The target is a PPOX class F420-dependent oxidoreductase from Catellatospora.

Target sequence: MPTVADLEFGNYLLVTTFRKDGRAVPTPVWAVRDGADIYVWTVTDSGKVKRLRRSSKVTISDCDVRGKVTGPTIPARARLLGPDETAAVRHLLIKKYGLLGRLTLWGSRIRRGLDGTIGVRITDPAA

Starting minibinder sequence: NLYKFQKDFLEKMYQIRKKLQGDDEDLDKEFKKEMKYFEEASKVNPILSLIAFIEALFTFALN

All structures are computed, and each effect described reflects a model's assessment of the predicted interface, not a measurement.

## Design 1: Leu20Met/Glu55Ile

The starting binder is the first template. Its Leu20, in helix 1, rests against the target's Pro26, Pro28 and Gly67. Its Glu55, in helix 3, lies along target Gly107 and Ser108, hydrogen-bonds to the Ser108 backbone and forms a salt bridge with Arg112.

The design underperforms the template in silico. Met20 keeps the leucine's partners, while Ile55 touches Gly107 and Arg111 without the polar bonds. The binder shifts, and its Asp24 and Asp26 lose their salt bridges. Removing an acid beside the target's arginines is a plausible cause, though the two substitutions are not separated.

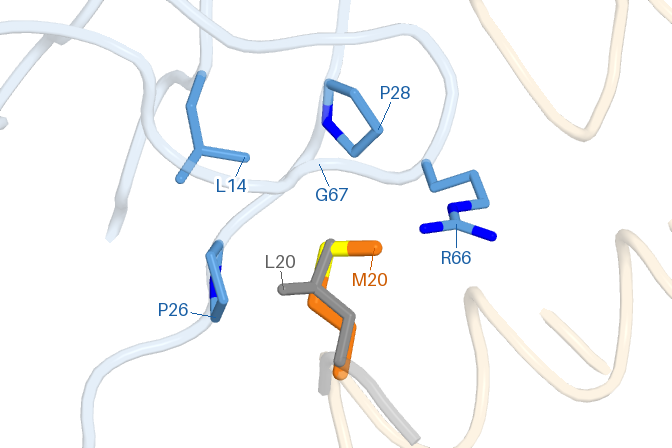
Leu20Met near Pro26, Pro28 and Gly67, with the old side chain gray, the new one orange and target residues blue. The close-ups each come from a single predicted structure, whose polar contacts are dashed; some don't hold up in repeat predictions, and the text doesn't count them.

## Design 2: Glu55Met/Leu62Gln

Binder Glu55 again gives up its charge. Leu62, in the binder's C-terminal loop, sits against target Tyr12 and Trp30 and shares a backbone hydrogen bond with Trp30.

In silico, this pair underperforms. Met55 reaches Thr104, Gly107 and Arg111 but cannot form a salt bridge. Gln62 leaves its aromatic neighbors for Trp41 and Thr42, and the binder moves. A polar amide may suit the Tyr12 and Trp30 surface poorly, but either substitution could be responsible.

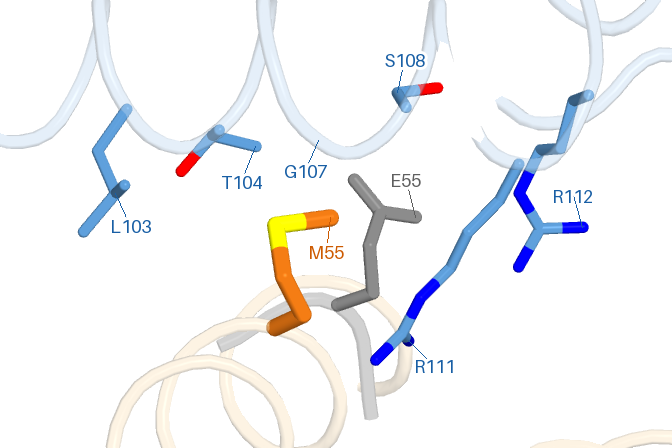
Glu55Met beside target Thr104, Gly107, Ser108, Arg111 and Arg112.

## Design 3: Gln21Asn/Glu55Ile

Gln21, in binder helix 1, touches target Val25 and hydrogen-bonds to Thr27 and the Pro26 backbone. It is shortened by one carbon, while isoleucine replaces Glu55, the partner of target Arg112.

The result underperforms the template by a wide margin in silico. Asn21 retains Val25 and Pro26 but loses Thr27, and Ile55 again makes only nonpolar contacts. The drop exceeds that of design 1, which shares Glu55Ile, suggesting that glutamine's reach matters.

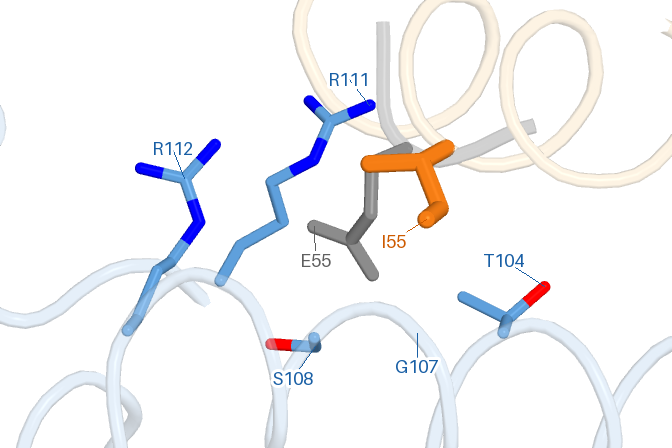
Glu55Ile beside target Gly107, Ser108, Arg111 and Arg112.

## Design 4: Leu62Met

Binder Leu62, which lies against target Tyr12 and Trp30, becomes a more flexible hydrophobic residue.

The design matches the template in silico and is not adopted. Met62 preserves both contacts and the backbone bond to Trp30. The site appears to accept different nonpolar shapes.

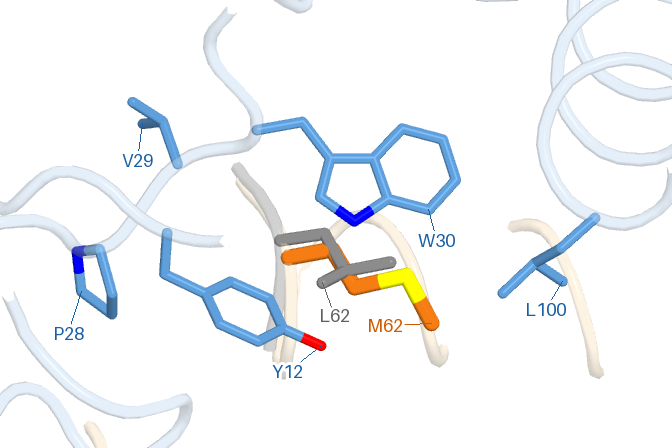
Leu62Met near target Tyr12, Trp30 and Leu100.

## Design 5: Glu55Leu/Asn63Gln

Leucine replaces the acid facing target Arg112, and the binder's last residue is lengthened. Asn63 hydrogen-bonds to target Thr42 and Lys48, and its backbone bonds to that of Pro28.

This combination underperforms in silico. Leu55 touches Gly107 and Arg111, while Gln63 keeps only a backbone bond to Lys48. The longer amide may fit the terminal site badly, although the missing charge at position 55 could also explain the loss.

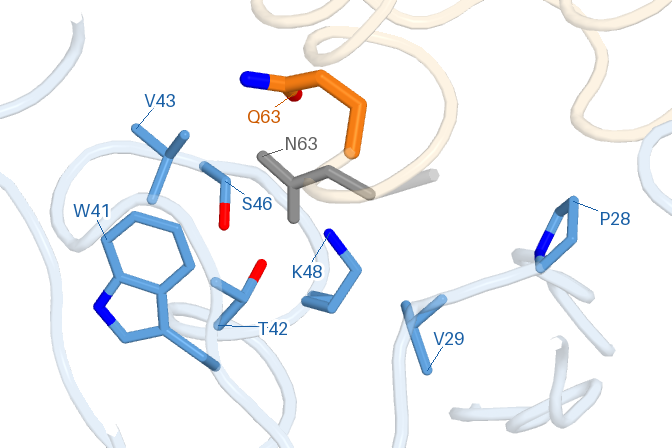
Asn63Gln among target Pro28, Thr42 and Lys48.

## Design 6: Asp26Ser

Asp26, in binder helix 2, lies against target Gly47 and forms salt bridges with Lys50 and Arg51.

With serine here, the binder underperforms in silico. Ser26 makes no lasting contact with the target. Because this substitution stands alone, it is good evidence for the value of the aspartate, probably as a counter-charge to this basic helix.

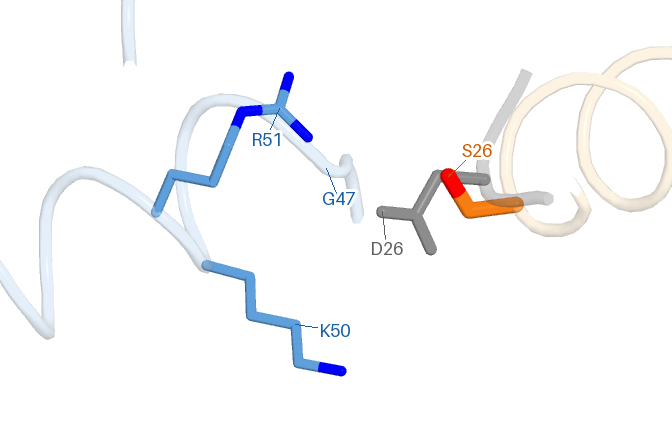
Asp26Ser facing target Gly47, Lys50 and Arg51.

## Design 7: Ile16Val/Glu55Arg

Ile16, in binder helix 1, leans on target Arg66 and is trimmed to valine. Glu55, paired with target Arg112, has its charge reversed.

The design underperforms severely in silico. The binder can no longer be placed reliably, so its contacts cannot be read. Repulsion between Arg55 and the target's Arg111 and Arg112 is a reasonable guess, with the role of Val16 unknown.

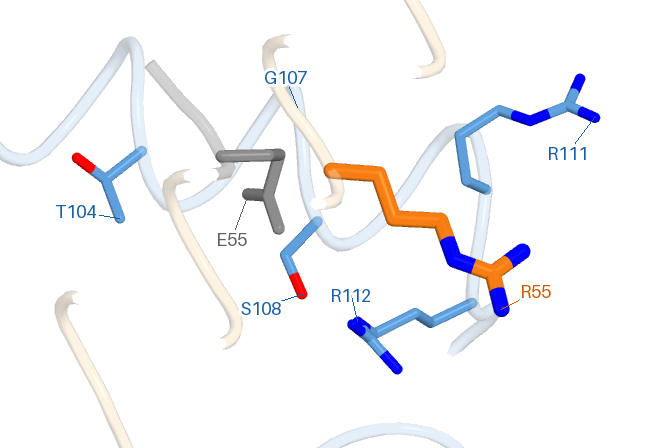
Glu55Arg near target Ser108, Arg111 and Arg112.

## Design 8: Glu55Asp/Leu62Phe

The binder's acid opposite target Arg112 becomes shorter, and its leucine against Tyr12 and Trp30 becomes aromatic.

This design outperforms the template in silico and replaces it. Asp55 gives up the Gly107 and Ser108 contacts but forms salt bridges with both Arg111 and Arg112. Phe62 keeps the leucine's interactions and extends to Leu100, while binder Phe58 now also meets Trp30. Better charge pairing and fuller aromatic packing may each contribute; neither is tested alone.

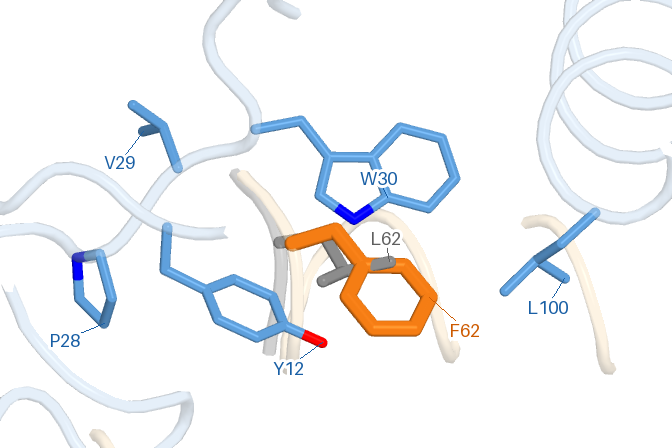
Leu62Phe near target Tyr12, Trp30 and Leu100.

## Design 9: Asp23Glu

Asp23 lies in the loop between binder helices 1 and 2, where its backbone hydrogen-bonds to target Arg23.

In silico the design is level with the template, which is retained. Glu23 makes the same bond. A main-chain interaction would be expected to depend little on side-chain length.

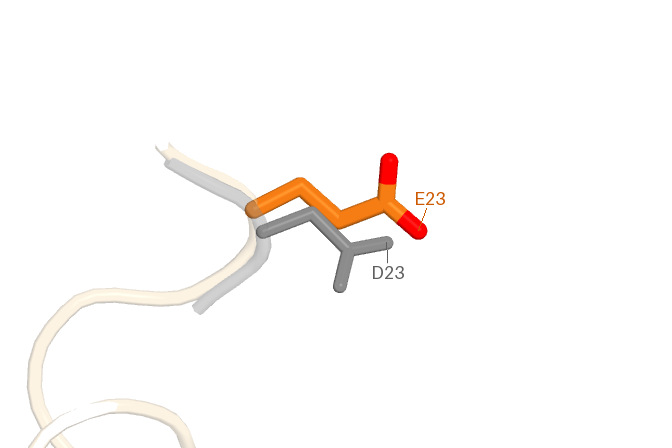
Asp23Glu, with no target residue near enough to be drawn.

## Design 10: Tyr37Ala

Tyr37, in binder helix 2, rests its ring against target Arg111. Alanine removes that ring.

The change makes no appreciable difference in silico and is not kept. Ala37 only grazes Arg111, which now also meets binder Ile51. The tyrosine seems dispensable, showing that a visible contact need not be an important one.

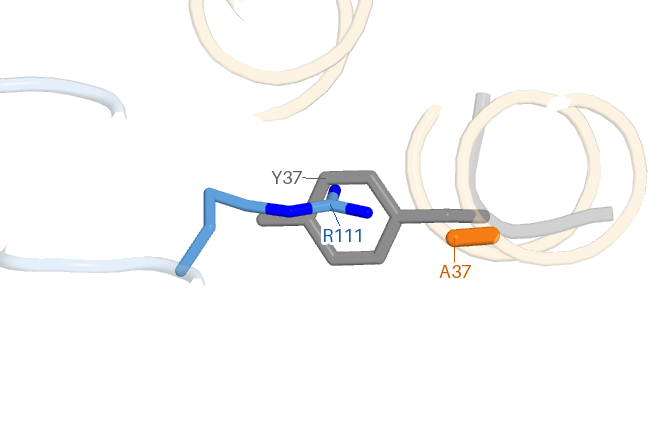
Tyr37Ala opposite target Arg111.

## Design 11: Ile16Ala/Phe62Met

Binder Ile16 contacts target Arg66, and Phe62 contacts Tyr12, Trp30 and Leu100. Both give way to smaller residues.

Together they underperform the template in silico. Ala16 scarcely reaches Arg66, and Met62 holds Tyr12 and Trp30 but not Leu100. Reduced nonpolar packing is the likely cost, though it cannot be assigned to one site.

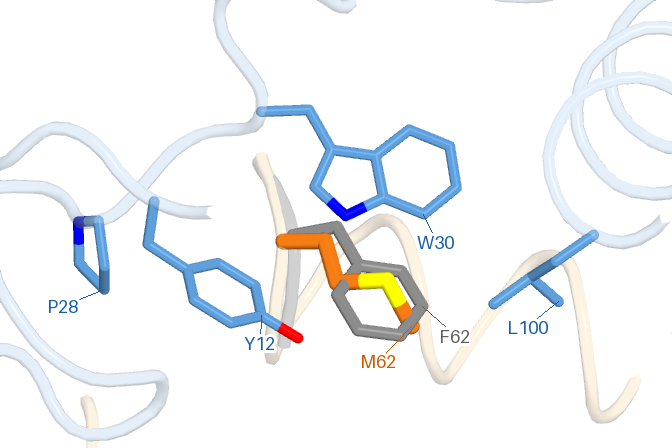
Phe62Met near target Tyr12, Trp30 and Leu100.

## Design 12: Ile51Leu

Ile51, in binder helix 3, sits against Trp106 and Gly107 of a target helix. Leucine is the same size but branches farther from the backbone.

The substitution outperforms the template in silico and is carried forward. Leu51 keeps both partners and adds Leu103. Its shape probably fits this hydrophobic face better, and leucine also favors helices. The gain comes even though binder Phe62 loses Leu100, so that contact seems inessential.

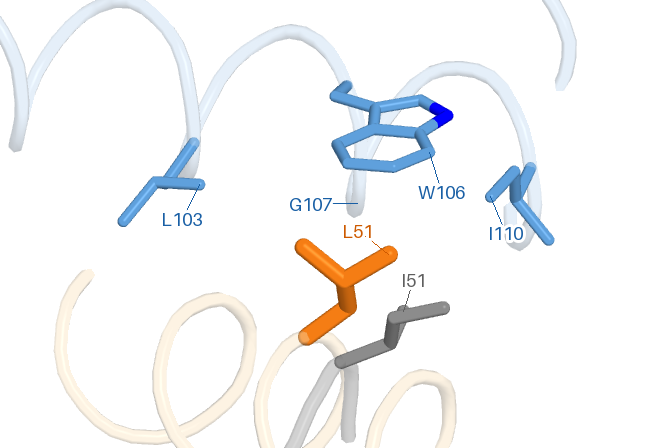
Ile51Leu against target Leu103, Trp106 and Gly107.

## Design 13: Lys33Glu/Thr59Val

Lys33, in binder helix 2, forms a salt bridge with target Asp45. Thr59, in helix 3, hydrogen-bonds to target Arg112.

The pair outperforms in silico and becomes the template. Yet Glu33 now sits near the like-charged Asp45, and Val59 only brushes Val43 and Arg112. These local contacts do not explain the gain. Elsewhere, binder Glu30 gains a hydrogen bond to the Gly47 backbone and Asn63 gains bonds to Val43 and Lys48, so a subtle reseating may be involved.

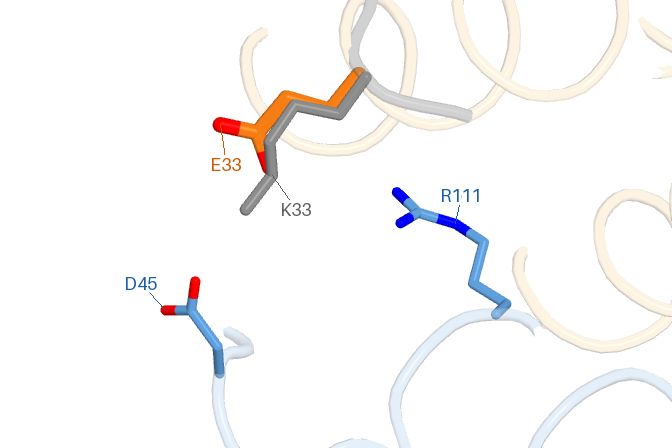
Lys33Glu near target Asp45 and Arg111.

## Design 14: Met13Phe

Met13, in binder helix 1, has no persistent contact with the target.

Phenylalanine performs on a par with it in silico, and the template stands. Phe13 reaches target Val65, while binder Asn63 loses its backbone bond to Lys48. The added contact may be too peripheral to matter.

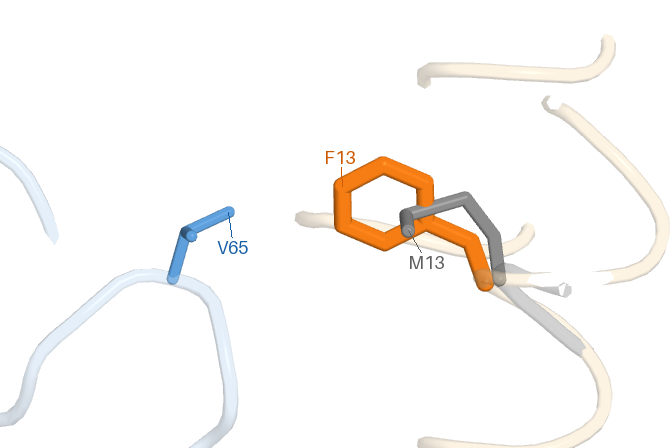
Met13Phe beside target Val65.

## Design 15: Glu34Gln/Leu50Phe

Glu34, in binder helix 2, forms salt bridges with target Arg111 and Arg112. Leu50, in helix 3, does not regularly reach the target.

The design ties with the template in silico and is set aside. Gln34 hydrogen-bonds to Arg111, and Phe50 meets Leu103. Either the charge at position 34 is expendable while binder Asp55 remains, or the new packing offsets its loss.

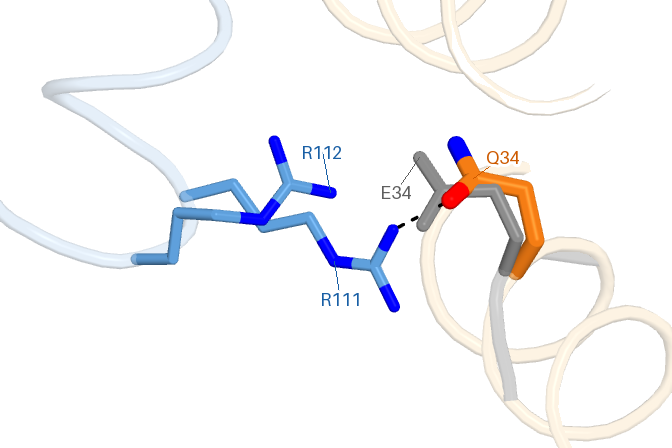
Glu34Gln facing target Arg111 and Arg112.

## Design 16: Leu20Val/Tyr37Phe

Binder Leu20, now touching target Pro26 and Pro28, becomes smaller. Tyr37, against target Arg111, loses its hydroxyl.

Performance in silico is essentially unchanged, and neither substitution is adopted. Val20 covers both prolines and Gly67, and Phe37 stays on Arg111. These conservative changes appear to preserve enough packing. Binder Gln21 loses its hydrogen bonds to Pro26 and Thr27 without an overall penalty, which tempers the reading of design 3.

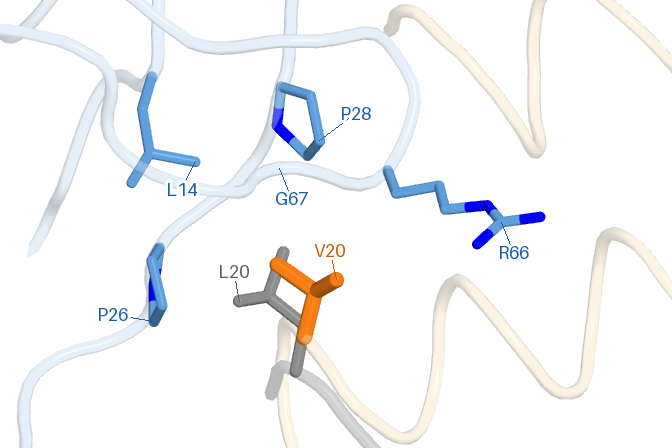
Leu20Val near target Pro26, Pro28 and Gly67.

## Design 17: Asp23Glu

This loop substitution returns on the current template, where the backbone of binder Asp23 still bonds to target Arg23.

Once more the design is comparable in silico and is not kept. Glu23 preserves the bond, supporting the view that either acid serves here.

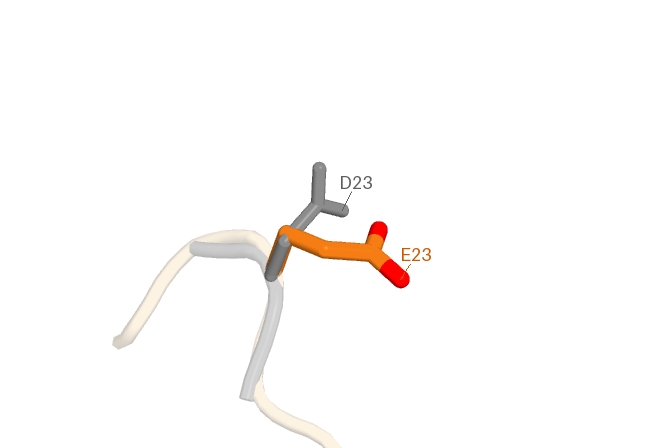
Asp23Glu, with no target residue within drawing range.

## Design 18: Glu34Gln/Tyr37Lys

Binder Glu34 pairs with target Arg111 and Arg112, and Tyr37 lies against Arg111. The substitutions remove a negative charge and add a positive one.

In silico, the design greatly underperforms the template. Gln34 makes only glancing contact with Arg112, and Lys37 lies against Arg111. Gln34 is tolerated in design 15, as are alanine and phenylalanine at position 37 in other designs. The likely problem is therefore a positive charge beside the arginines, perhaps aggravated by losing the neighboring acid.

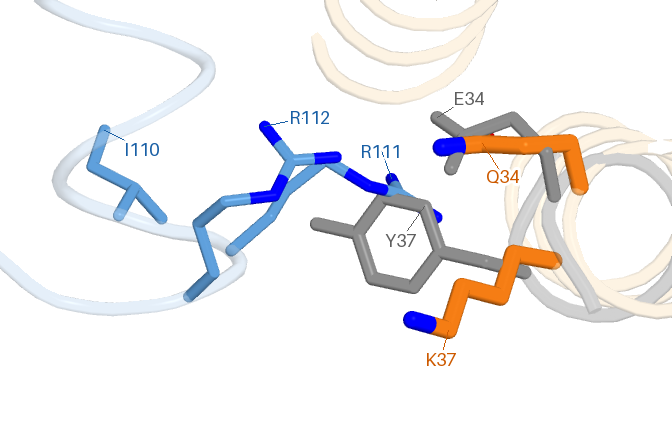
Glu34Gln/Tyr37Lys near target Ile110, Arg111 and Arg112.

## Design 19: Arg17Leu/Asn63Asp

Arg17, in binder helix 1, lightly contacts target Thr27 and Pro28. Binder Asn63 hydrogen-bonds to Thr42, Lys48 and the backbones of Pro28 and Val43.

This design underperforms in silico. Leu17 only skims Pro28. Asp63 keeps Thr42 and forms a salt bridge with Lys48, but loses Pro28 and Val43. As with glutamine in design 5, the replacement may fail to reproduce asparagine's hydrogen-bond network, although Leu17 could share the responsibility.

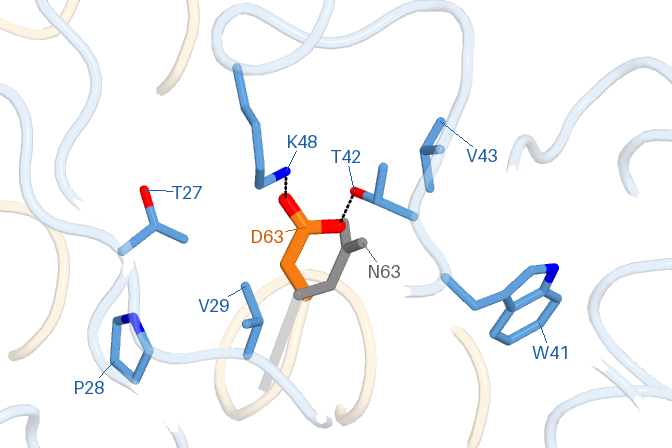
Asn63Asp among target Pro28, Thr42, Val43 and Lys48.

## The resulting binder

The best overall is design 13, which carries Lys33Glu/Ile51Leu/Glu55Asp/Thr59Val/Phe at position 62 (Leu62Phe). It far outperforms the starting binder in silico, and its interface is predicted with confidence.

Final sequence: NLYKFQKDFLEKMYQIRKKLQGDDEDLDKEFKEEMKYFEEASKVNPILSLLAFIDALFVFAFN

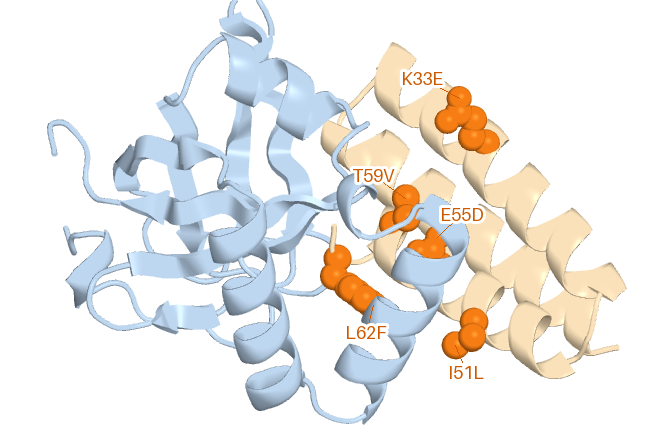
The final complex, with the target pale blue, the binder pale orange and side chains that differ from the start as orange spheres.

## What the predictions favor

The predictions favor acids opposite the target's basic patches: binder Asp26 at Lys50 and Arg51, and Asp55, supported by Glu34, at the Arg111 and Arg112 patch. Every design with a nonpolar residue at position 55 underperforms, though always alongside a second substitution. Positive charge at binder position 37 or 55 accompanies some of the largest losses and is best avoided.

Binder helix 3 and its tail supply much of the hydrophobic contact. Leu51 suits the target's Leu103 and Trp106, Ile54 covers Leu103 and Thr104, and Phe58 meets Trp30 and Trp41. Position 62 favors a large nonpolar side chain against Tyr12 and Trp30, with phenylalanine in the best design.

On less direct evidence, the predictions favor keeping binder Asn63 for its hydrogen bonds around target Thr42, Gln21 beside Thr27, and the full bulk of Ile16 against Arg66. Binder Glu33 and Val59 are favored as a pair, for unclear reasons. Positions 13, 20 and 23 accept some variation, as does position 37 among the uncharged residues tried.